A binder for this site faces a mixed chemical problem. The surface combines greasy and aromatic side chains with charged and polar ones, and covering the first kind risks stripping water from the second without offering a partner in return.

The target is UPF0102 protein A3I58_02750, from an unclassified Candidatus Peregrinibacteria bacterium, and the starting design is a 66-residue minibinder with three helices. All structures and binding outcomes here come from computation, not laboratory measurement.

Target sequence: MDKIKIGKIGESHAEQFLSSQSYEIIAKNFYCRYGEIDLIAVDFLNSRELVFVEVKTRTGDEFGEPEESVHYKKRQHILKTALHFMNISMKKAPRSWRVDVIAVKLDSQNRLKEIRHLKNIFNGN

Starting binder: MLYDFPPAAGSSRGDQIVLSVLAQPGSSPRERRDRRRARRAFRAYRRSPTLATFRRLDRALIRIDD

Predicted structure:
């Protein structure tokens, strides 16, 4: 229960952060049989890449895996979901895309305490 | 709604994700066959990045269990 509410708050902060960085949000909470992706954006700031974003939200007291650590099985689900999105949404074959993590830390009042943007988390590993 | 993104110069970070998934050997004869098919589809896409080769790659990757 609280995790769903906290997750929605974190996604809102991540969306606002990306928009402030000249990213264009083109989809939110994309679901299909292969998995889910929290945010999908275009990086108009630097690369013009299509960016698939995982949002990880924690309060100060939560235990969890490091944000940069992603299990192999999670990688496969994200890949299949991203490919499905591109297949149904694009006029041309994609040339460049990536997966990012936005780590959101909230205080005890569920206000934004820290936000980190970890770009291209599946690069080389 | 269909999107039309401009092509990126030279490289694709998504290719690294595909490669990392395809690097694992299959644990069964069927899984090994599916991964070989996906590797062939990926190479075809890299040589000629069209919507048709992309959709073939997508279909091949979806067959990979796990």
């Amino acid at each position: 229960m609280d995790k769903i509410k906290i997750g929605k708050i974190g996604e809102s902060h991540a969306e606002q952060f990306l928009s402030s960085q000249s990213y264009e949000i083109i989809a939110k909470n994309f679901y299909c049989r292969y998995g889910e992706i929290d945010l999908i954006a275009v990086d108009f700031l630097n690369s013009r890449e299509l960016v698939f974003v995982e949002v990880k939200t924690r309060t100060g007291d939560e235990f969890g895996e490091p944000e940069e650590s992603v299990h192999y099985k999670k990688r496969q689900h994200i890949l299949k979901t991203a490919l499905h999105f591109m297949n149904i949404s694009m006029k041309k074959a994609p040339r460049s895309w990536r997966v990012d993590v936005i780590a959101v830390k909230l205080d005890s009042q569920n206000r934004l305490k820290e936000i980190r943007h970890l770009k291209n988390i599946f690069n080389g590993n | 709604m269909l999107y039309d993104f401009p092509p990126a110069a030279g490289s694709s970070r998504g290719d690294q994700i595909v490669l990392s998934v395809l690097a694992q050997p299959g644990s069964s004869p069927r899984e090994r066959r599916d991964r070989r098919r996906a590797r062939r589809a990926f190479r075809a896409y890299r040589r000629s990045p069209t919507l048709a080769t992309f959709r073939r790659l997508d279909r091949a990757l979806i067959r990979i269990d796990d």

In each round, a script mutates the best binder so far, the incumbent, and the result is compared with it.

## Round 1: Leu61

How would the binder fare with leucine 61 to valine?

Prediction: Likely far better, making this the incumbent.

Leu61, in helix 3, rests against the target's Leu83. Val61 touches both Leu83 and Leu79, while the binder's Ile17 gains contact with target Arg98. The shorter side chain may let the helix settle more snugly against the leucines.

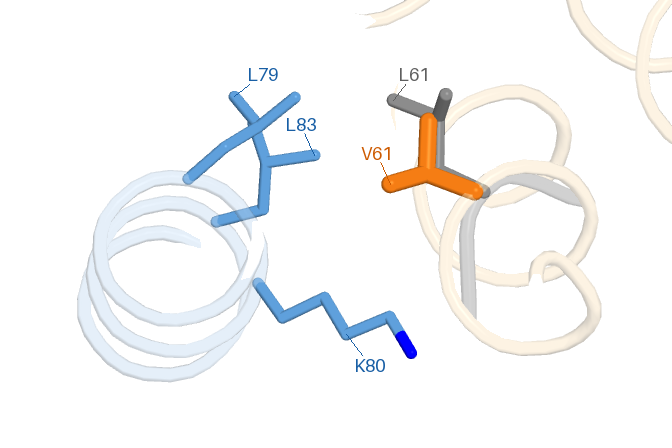
Leucine 61 to valine beside target Leu79, Lys80 and Leu83, with the old side chain gray, the new one orange and target residues blue. Dashes in these pictures mark polar contacts in a single prediction; the text goes by what most predictions agree on, which may be fewer bonds.

## Round 2: Asp65

Does aspartate 65 to glycine compromise recognition of the target?

Prediction: No, recognition is about the same, and the incumbent stays.

Asp65, in the C-terminal tail, only grazes target Gln76. Glycine hydrogen-bonds to that residue through its backbone, with no evident benefit.

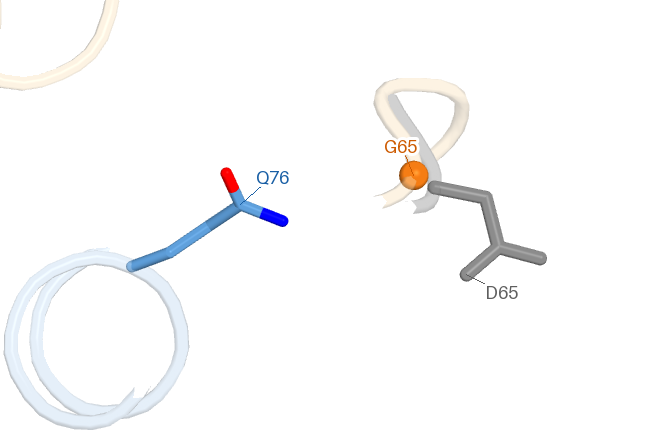
Aspartate 65 to glycine beside target Gln76.

## Round 3: Pro7 and Ser20

Are proline 7 to alanine and serine 20 to alanine together enhancing, neutral or detrimental for affinity?

Prediction: Neutral, so neither is kept.

Ala7, in the N-terminal loop, lies against target Arg95 as proline does. In helix 1, Ser20 brushes the target's Tyr72 and Arg75, and Ala20 brushes its Asn123. Little appears to be at stake in either exchange.

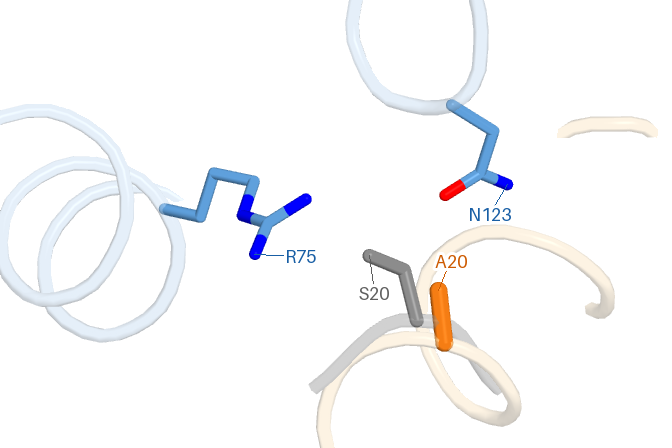
Serine 20 to alanine near target Arg75 and Asn123.

## Round 4: Asp58

Would aspartate 58 to glutamate be worth keeping?

Prediction: Yes, binding improves, and this becomes the incumbent.

From helix 3, Asp58 touches target Leu83 and hydrogen-bonds to Asn87. Glutamate keeps both, lies against the target's His84 and Asn87, and adds a hydrogen bond to His84. The charge is unchanged, so the extra methylene's reach is the likely advantage.

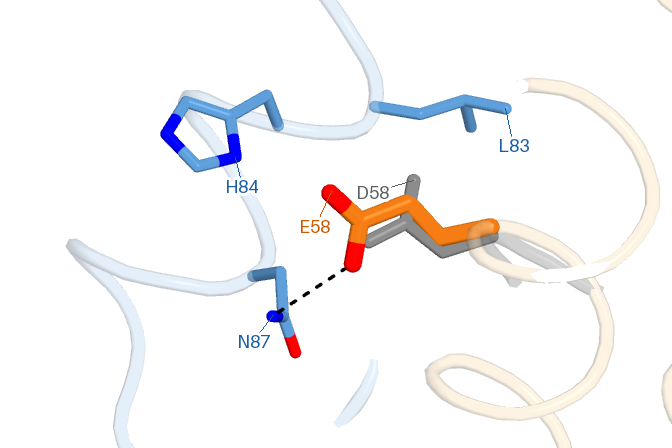
Aspartate 58 to glutamate beside target Leu83, His84 and Asn87.

## Round 5: Val21

Would valine 21 to isoleucine be a step backward?

Prediction: Yes, binding worsens, and the mutation is dropped.

Either side chain on helix 1 meets the target's Arg75, Gln76 and Leu79, but with isoleucine the binder's N-terminal loop loses contacts with target Met90, Lys92 and Arg95. The added bulk may shift the binder, though the local contacts offer no explanation.

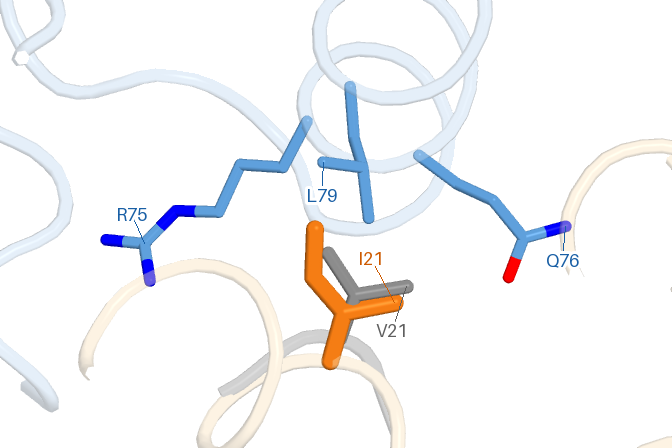
Valine 21 to isoleucine against target Arg75, Gln76 and Leu79.

## Round 6: Arg55

Does arginine 55 to tyrosine make the binder less effective?

Prediction: No, it is about equally effective. The incumbent stays.

Arg55, in helix 3, lies against target Asn87 and hydrogen-bonds to it, whereas tyrosine hardly reaches it. That bond seems dispensable, perhaps because water can serve the amide equally well.

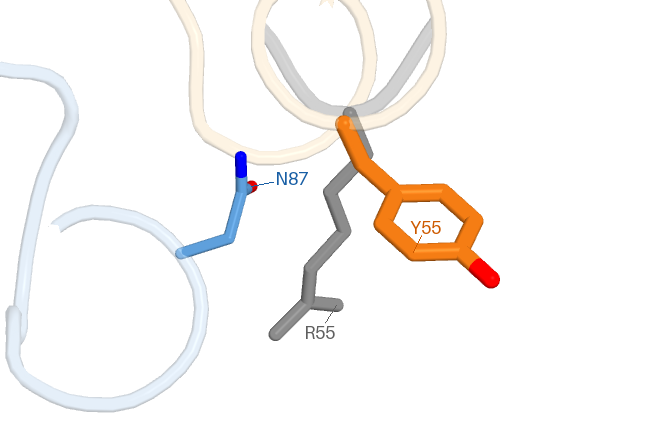
Arginine 55 to tyrosine beside target Asn87.

## Round 7: Gln24

With glutamine 24 to asparagine, how would the binder compare?

Prediction: Likely on par with the incumbent, which remains.

Gln24, in the loop after helix 1, skims target Tyr72. The shorter asparagine finds no lasting partner, and so faint a contact is apparently cheap to lose.

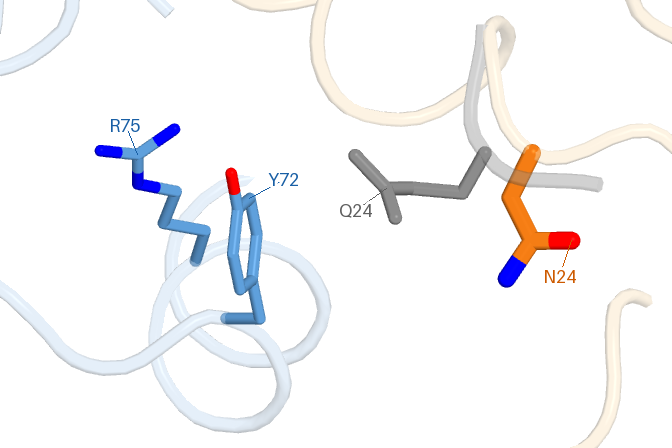
Glutamine 24 to asparagine near target Tyr72 and Arg75.

## Round 8: Phe54 and Glu58

Do phenylalanine 54 to tyrosine and glutamate 58 to aspartate compromise recognition?

Prediction: Yes, severely. Both are discarded.

Phe54, in helix 3, nestles among the target's Leu83, Met86, Asn87 and Pro94. Tyrosine keeps those neighbors and hydrogen-bonds to the Leu83 backbone. Asp58 retains its bond to target Asn87 but gives up His84 and Leu83.

Undoing round 4 probably explains part of the loss. Burying a hydroxyl may add to it, but tyrosine is not tried alone.

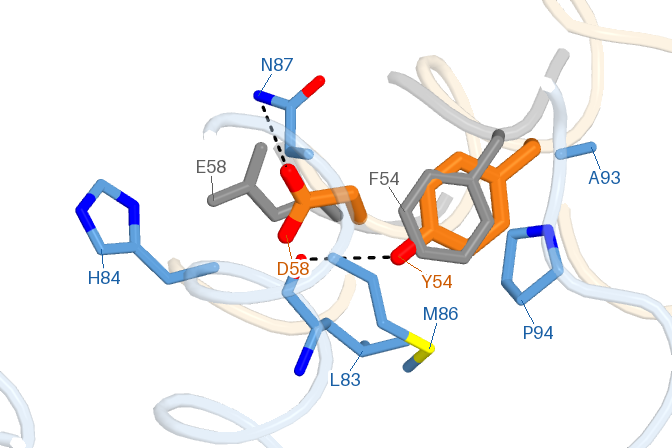
Phenylalanine 54 to tyrosine and glutamate 58 to aspartate among target Leu83, His84, Met86, Asn87 and Pro94.

## Round 9: Asp4

How should aspartate 4 to phenylalanine be classed for affinity?

Prediction: Neutral, leaving the incumbent in place.

Asp4, in the N-terminal loop, forms a salt bridge with target Lys92. Phenylalanine trades that for contact with target Met90, while the binder's Leu2 and Tyr3 lose contacts. The changes may cancel, or this loop may simply contribute little.

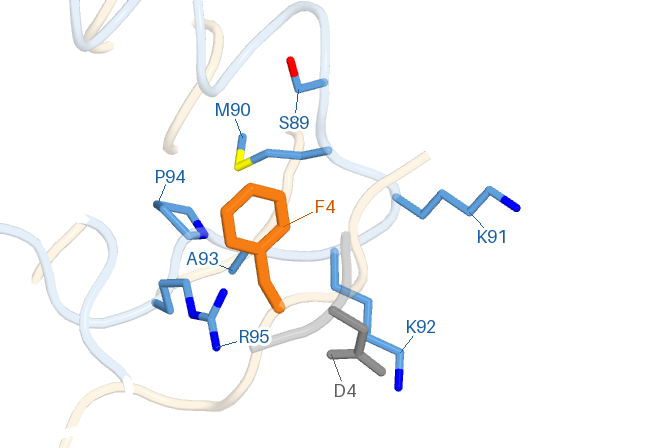
Aspartate 4 to phenylalanine near target Met90, Lys91 and Lys92.

## Round 10: Asp4 and Val61

Would aspartate 4 to glutamine and valine 61 to tryptophan be worth adopting together?

Prediction: No, binding declines sharply, so neither is kept.

Gln4 forfeits the salt bridge and only brushes target Lys91. Trp61 adds target Lys80 to valine's Leu79 and Leu83, but the binder's Ile17 loses target Trp97 and Arg98.

Since round 9 tolerates losing the salt bridge, suspicion falls on the large indole, which may wedge the interface out of position. The paired mutations leave that unproven.

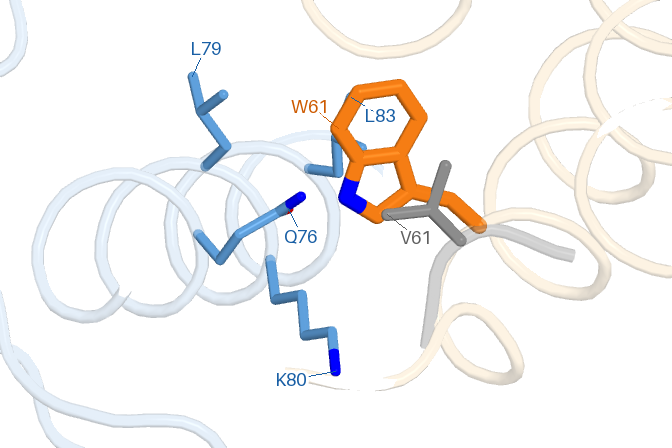
Valine 61 to tryptophan against target Leu79, Lys80 and Leu83.

## Round 11: Met1 and Asp65

Would methionine 1 to tyrosine with aspartate 65 to glutamate set the binder back?

Prediction: No, it is more like standing still. The incumbent holds.

Tyr1 settles on the target's Ile26 and Ser89, which methionine only grazes, but the binder's Leu2 and Asp4 lose contacts. At position 65, either acid bonds to target Gln76 through its backbone, so side-chain length plausibly matters little.

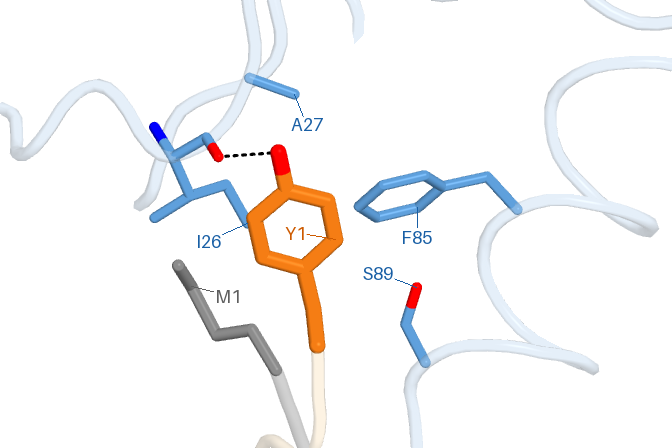
Methionine 1 to tyrosine near target Ile26 and Ser89.

## Round 12: Leu51

Is the binder less effective with leucine 51 to valine?

Prediction: No, it binds about as well. Leucine stays.

Leu51, in helix 3, touches the target's Lys91 and Lys92, and valine reaches only Lys92. Contact with these flexible loop lysines appears to be worth little.

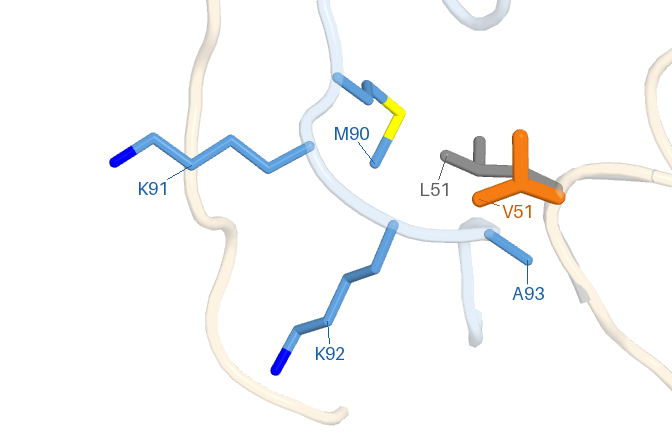
Leucine 51 to valine beside target Lys91 and Lys92.

## Round 13: Ile17 and Ile62

How would the binder fare carrying isoleucine 17 to phenylalanine and isoleucine 62 to valine?

Prediction: Likely better, and both pass into the new incumbent.

Ile17, in helix 1, touches the target's Trp97, Arg98, Val99 and Phe122. Phenylalanine keeps Trp97 and Val99 and exchanges the others for Arg75, Ile78 and Leu79, spanning the target's strand and helix. In helix 3, Val62 meets target Tyr34 and Lys80 just as isoleucine does. The binder's Leu2 loses its contacts.

A ring filling this largely hydrophobic groove is an appealing explanation, but neither mutation is tested separately.

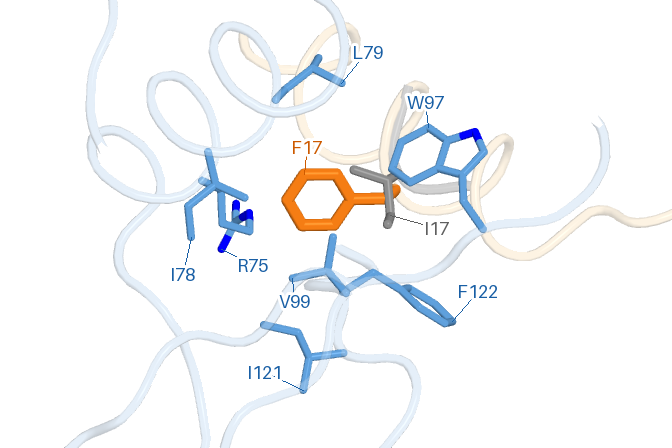
Isoleucine 17 to phenylalanine among target Arg75, Ile78, Leu79, Trp97 and Val99.

## Round 14: Leu2

Does leucine 2 to serine impair recognition?

Prediction: No, recognition is essentially unaffected, and the incumbent remains.

Neither leucine nor serine holds on to the target from this loop position, so there is presumably no hydrophobic contact left to lose.

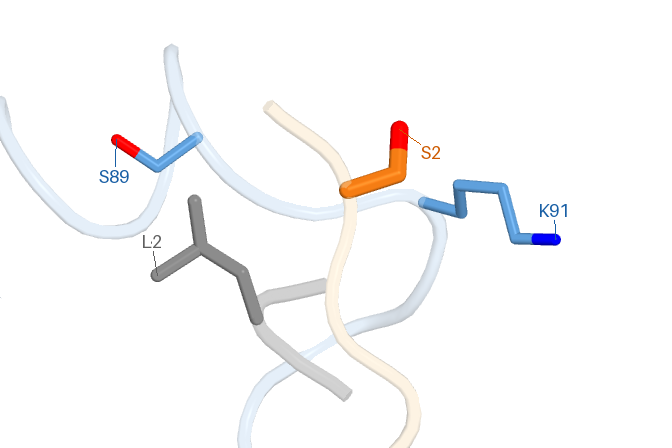
Leucine 2 to serine near target Ser89 and Lys91, with the old binder overlaid on the new pose.

## Round 15: Ile64

Is isoleucine 64 to asparagine enhancing, neutral or detrimental for affinity?

Prediction: Detrimental, so isoleucine stays.

The backbone of Ile64, in the tail, hydrogen-bonds to target Lys80, while Asn64 makes no stable contact. Bonds from the binder's Arg35 to target Gln76 and from its Asp66 to target His77 also vanish, although helix 1 gains contacts. Isoleucine may help by holding the tail's backbone in position.

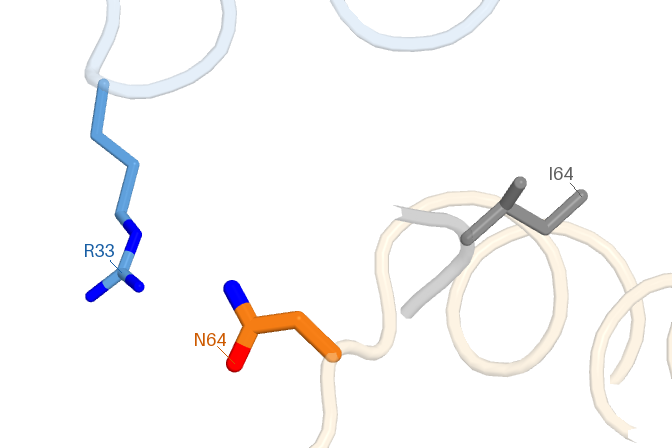
Isoleucine 64 to asparagine near target Arg33, with the old binder overlaid on the new pose.

## Round 16: Arg13

Would arginine 13 to isoleucine be worth keeping?

Prediction: No, binding declines, and the incumbent stands.

Arg13, in helix 1, forms a salt bridge with target Glu49 while lying against Asn120 and the like-charged Arg98. Isoleucine keeps the latter contacts and removes the repulsion, but cannot pair with Glu49. The salt bridge seems to outweigh the nearby positive charge.

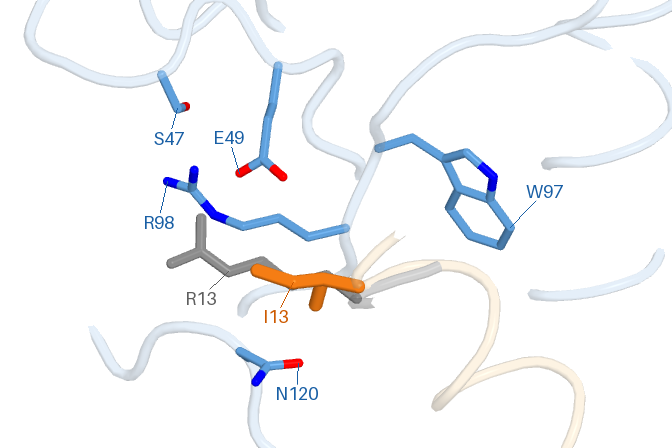
Arginine 13 to isoleucine beside target Glu49, Arg98 and Asn120.

## Round 17: Met1

Would methionine 1 to arginine be a step backward?

Prediction: No, nor a step forward. Methionine stays.

Neither residue at the chain's tip engages the target consistently, so the new charge probably just faces water.

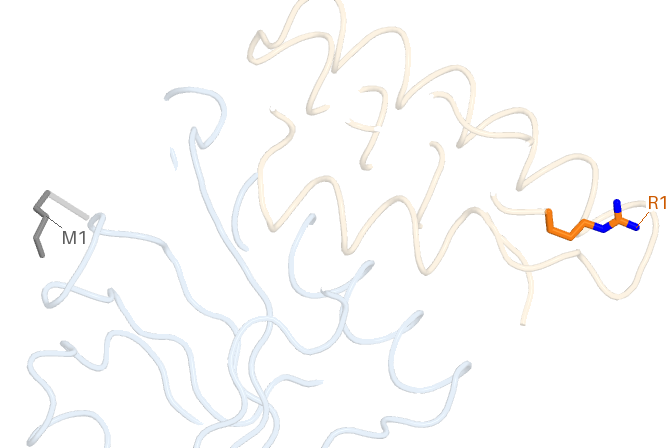
Methionine 1 to arginine, with the old binder overlaid on the new pose and no target residue close enough to draw.

## Round 18: Tyr3

Does tyrosine 3 to lysine make binding less effective?

Prediction: No, it is much the same, and the incumbent is retained.

Tyr3 no longer has a steady partner on the target, and lysine finds none, which likely explains why such different chemistries are interchangeable here.

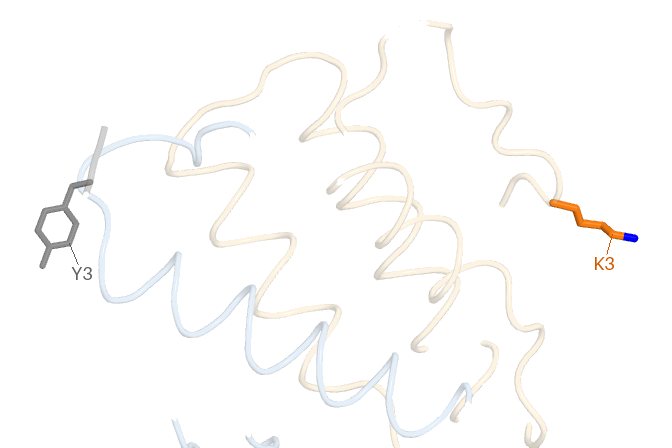
Tyrosine 3 to lysine, with the old binder overlaid on the new pose and no target residue within drawing range.

## Round 19: Phe5 and Leu57

How would the binder do with phenylalanine 5 to tryptophan and leucine 57 to lysine?

Prediction: Likely far worse, so both are rejected.

Phe5, in the N-terminal loop, has no lasting target contact, whereas Trp5 reaches the target's Ile26, Val42, Leu50 and Arg95, with a backbone bond to Arg95. In helix 3, Leu57 rests on target Leu83, which Lys57 scarcely touches. The binder's Glu58 also loses its bond to target His84.

Placing a charge beside the hydrophobic patch may be the main cost, though the two effects cannot be separated.

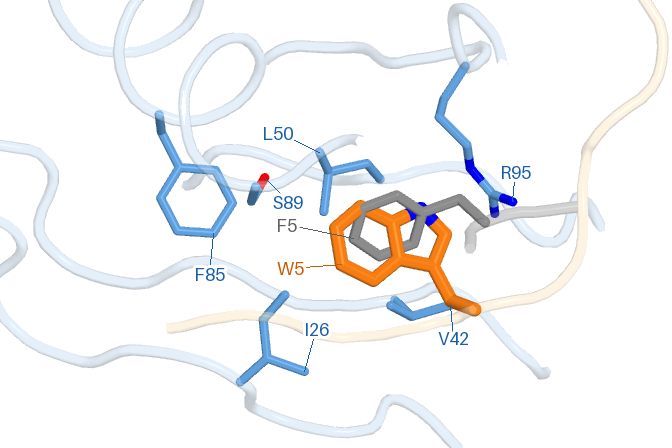
Phenylalanine 5 to tryptophan near target Ile26, Val42, Leu50 and Arg95, with the old binder overlaid on the new pose.

## What this target wants

The best design is the incumbent from round 13, carrying Phe17, Glu58, Val61 and Val62. It is predicted to bind far better than the starting design, with a confidently modelled interface.

Final binder: MLYDFPPAAGSSRGDQFVLSVLAQPGSSPRERRDRRRARRAFRAYRRSPTLATFRRLERAVVRIDD

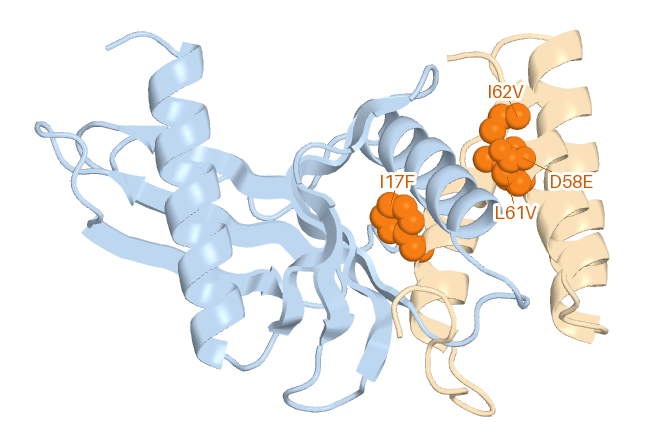
The final complex, with the target pale blue, the binder pale orange and side chains that differ from the start as orange spheres.

The predictions favor a closely fitted hydrophobic center on binder helices 1 and 3. Phe17, introduced alongside Val62, spans the target's Ile78, Leu79, Trp97 and Val99. Phe54 and Leu57 cover target Leu83, and compact valines at binder positions 21 and 61 both meet target Leu79.

Around that center, they favor polar side chains long enough to reach their partners: Arg13 for target Glu49, and Glu58 for target His84. Ile64 is also worth preserving, apparently to support the tail's hydrogen bonds.

The models argue against extra bulk at binder positions 21 and 61, a nonpolar replacement for Arg13, and asparagine at 64. Tyrosine at 54 and lysine at 57 are suspect too, though each appears only in a pair. Changes to the binder's first four residues, or at positions 24, 51, 55 and 65, bring no predicted gain, even when they add contacts.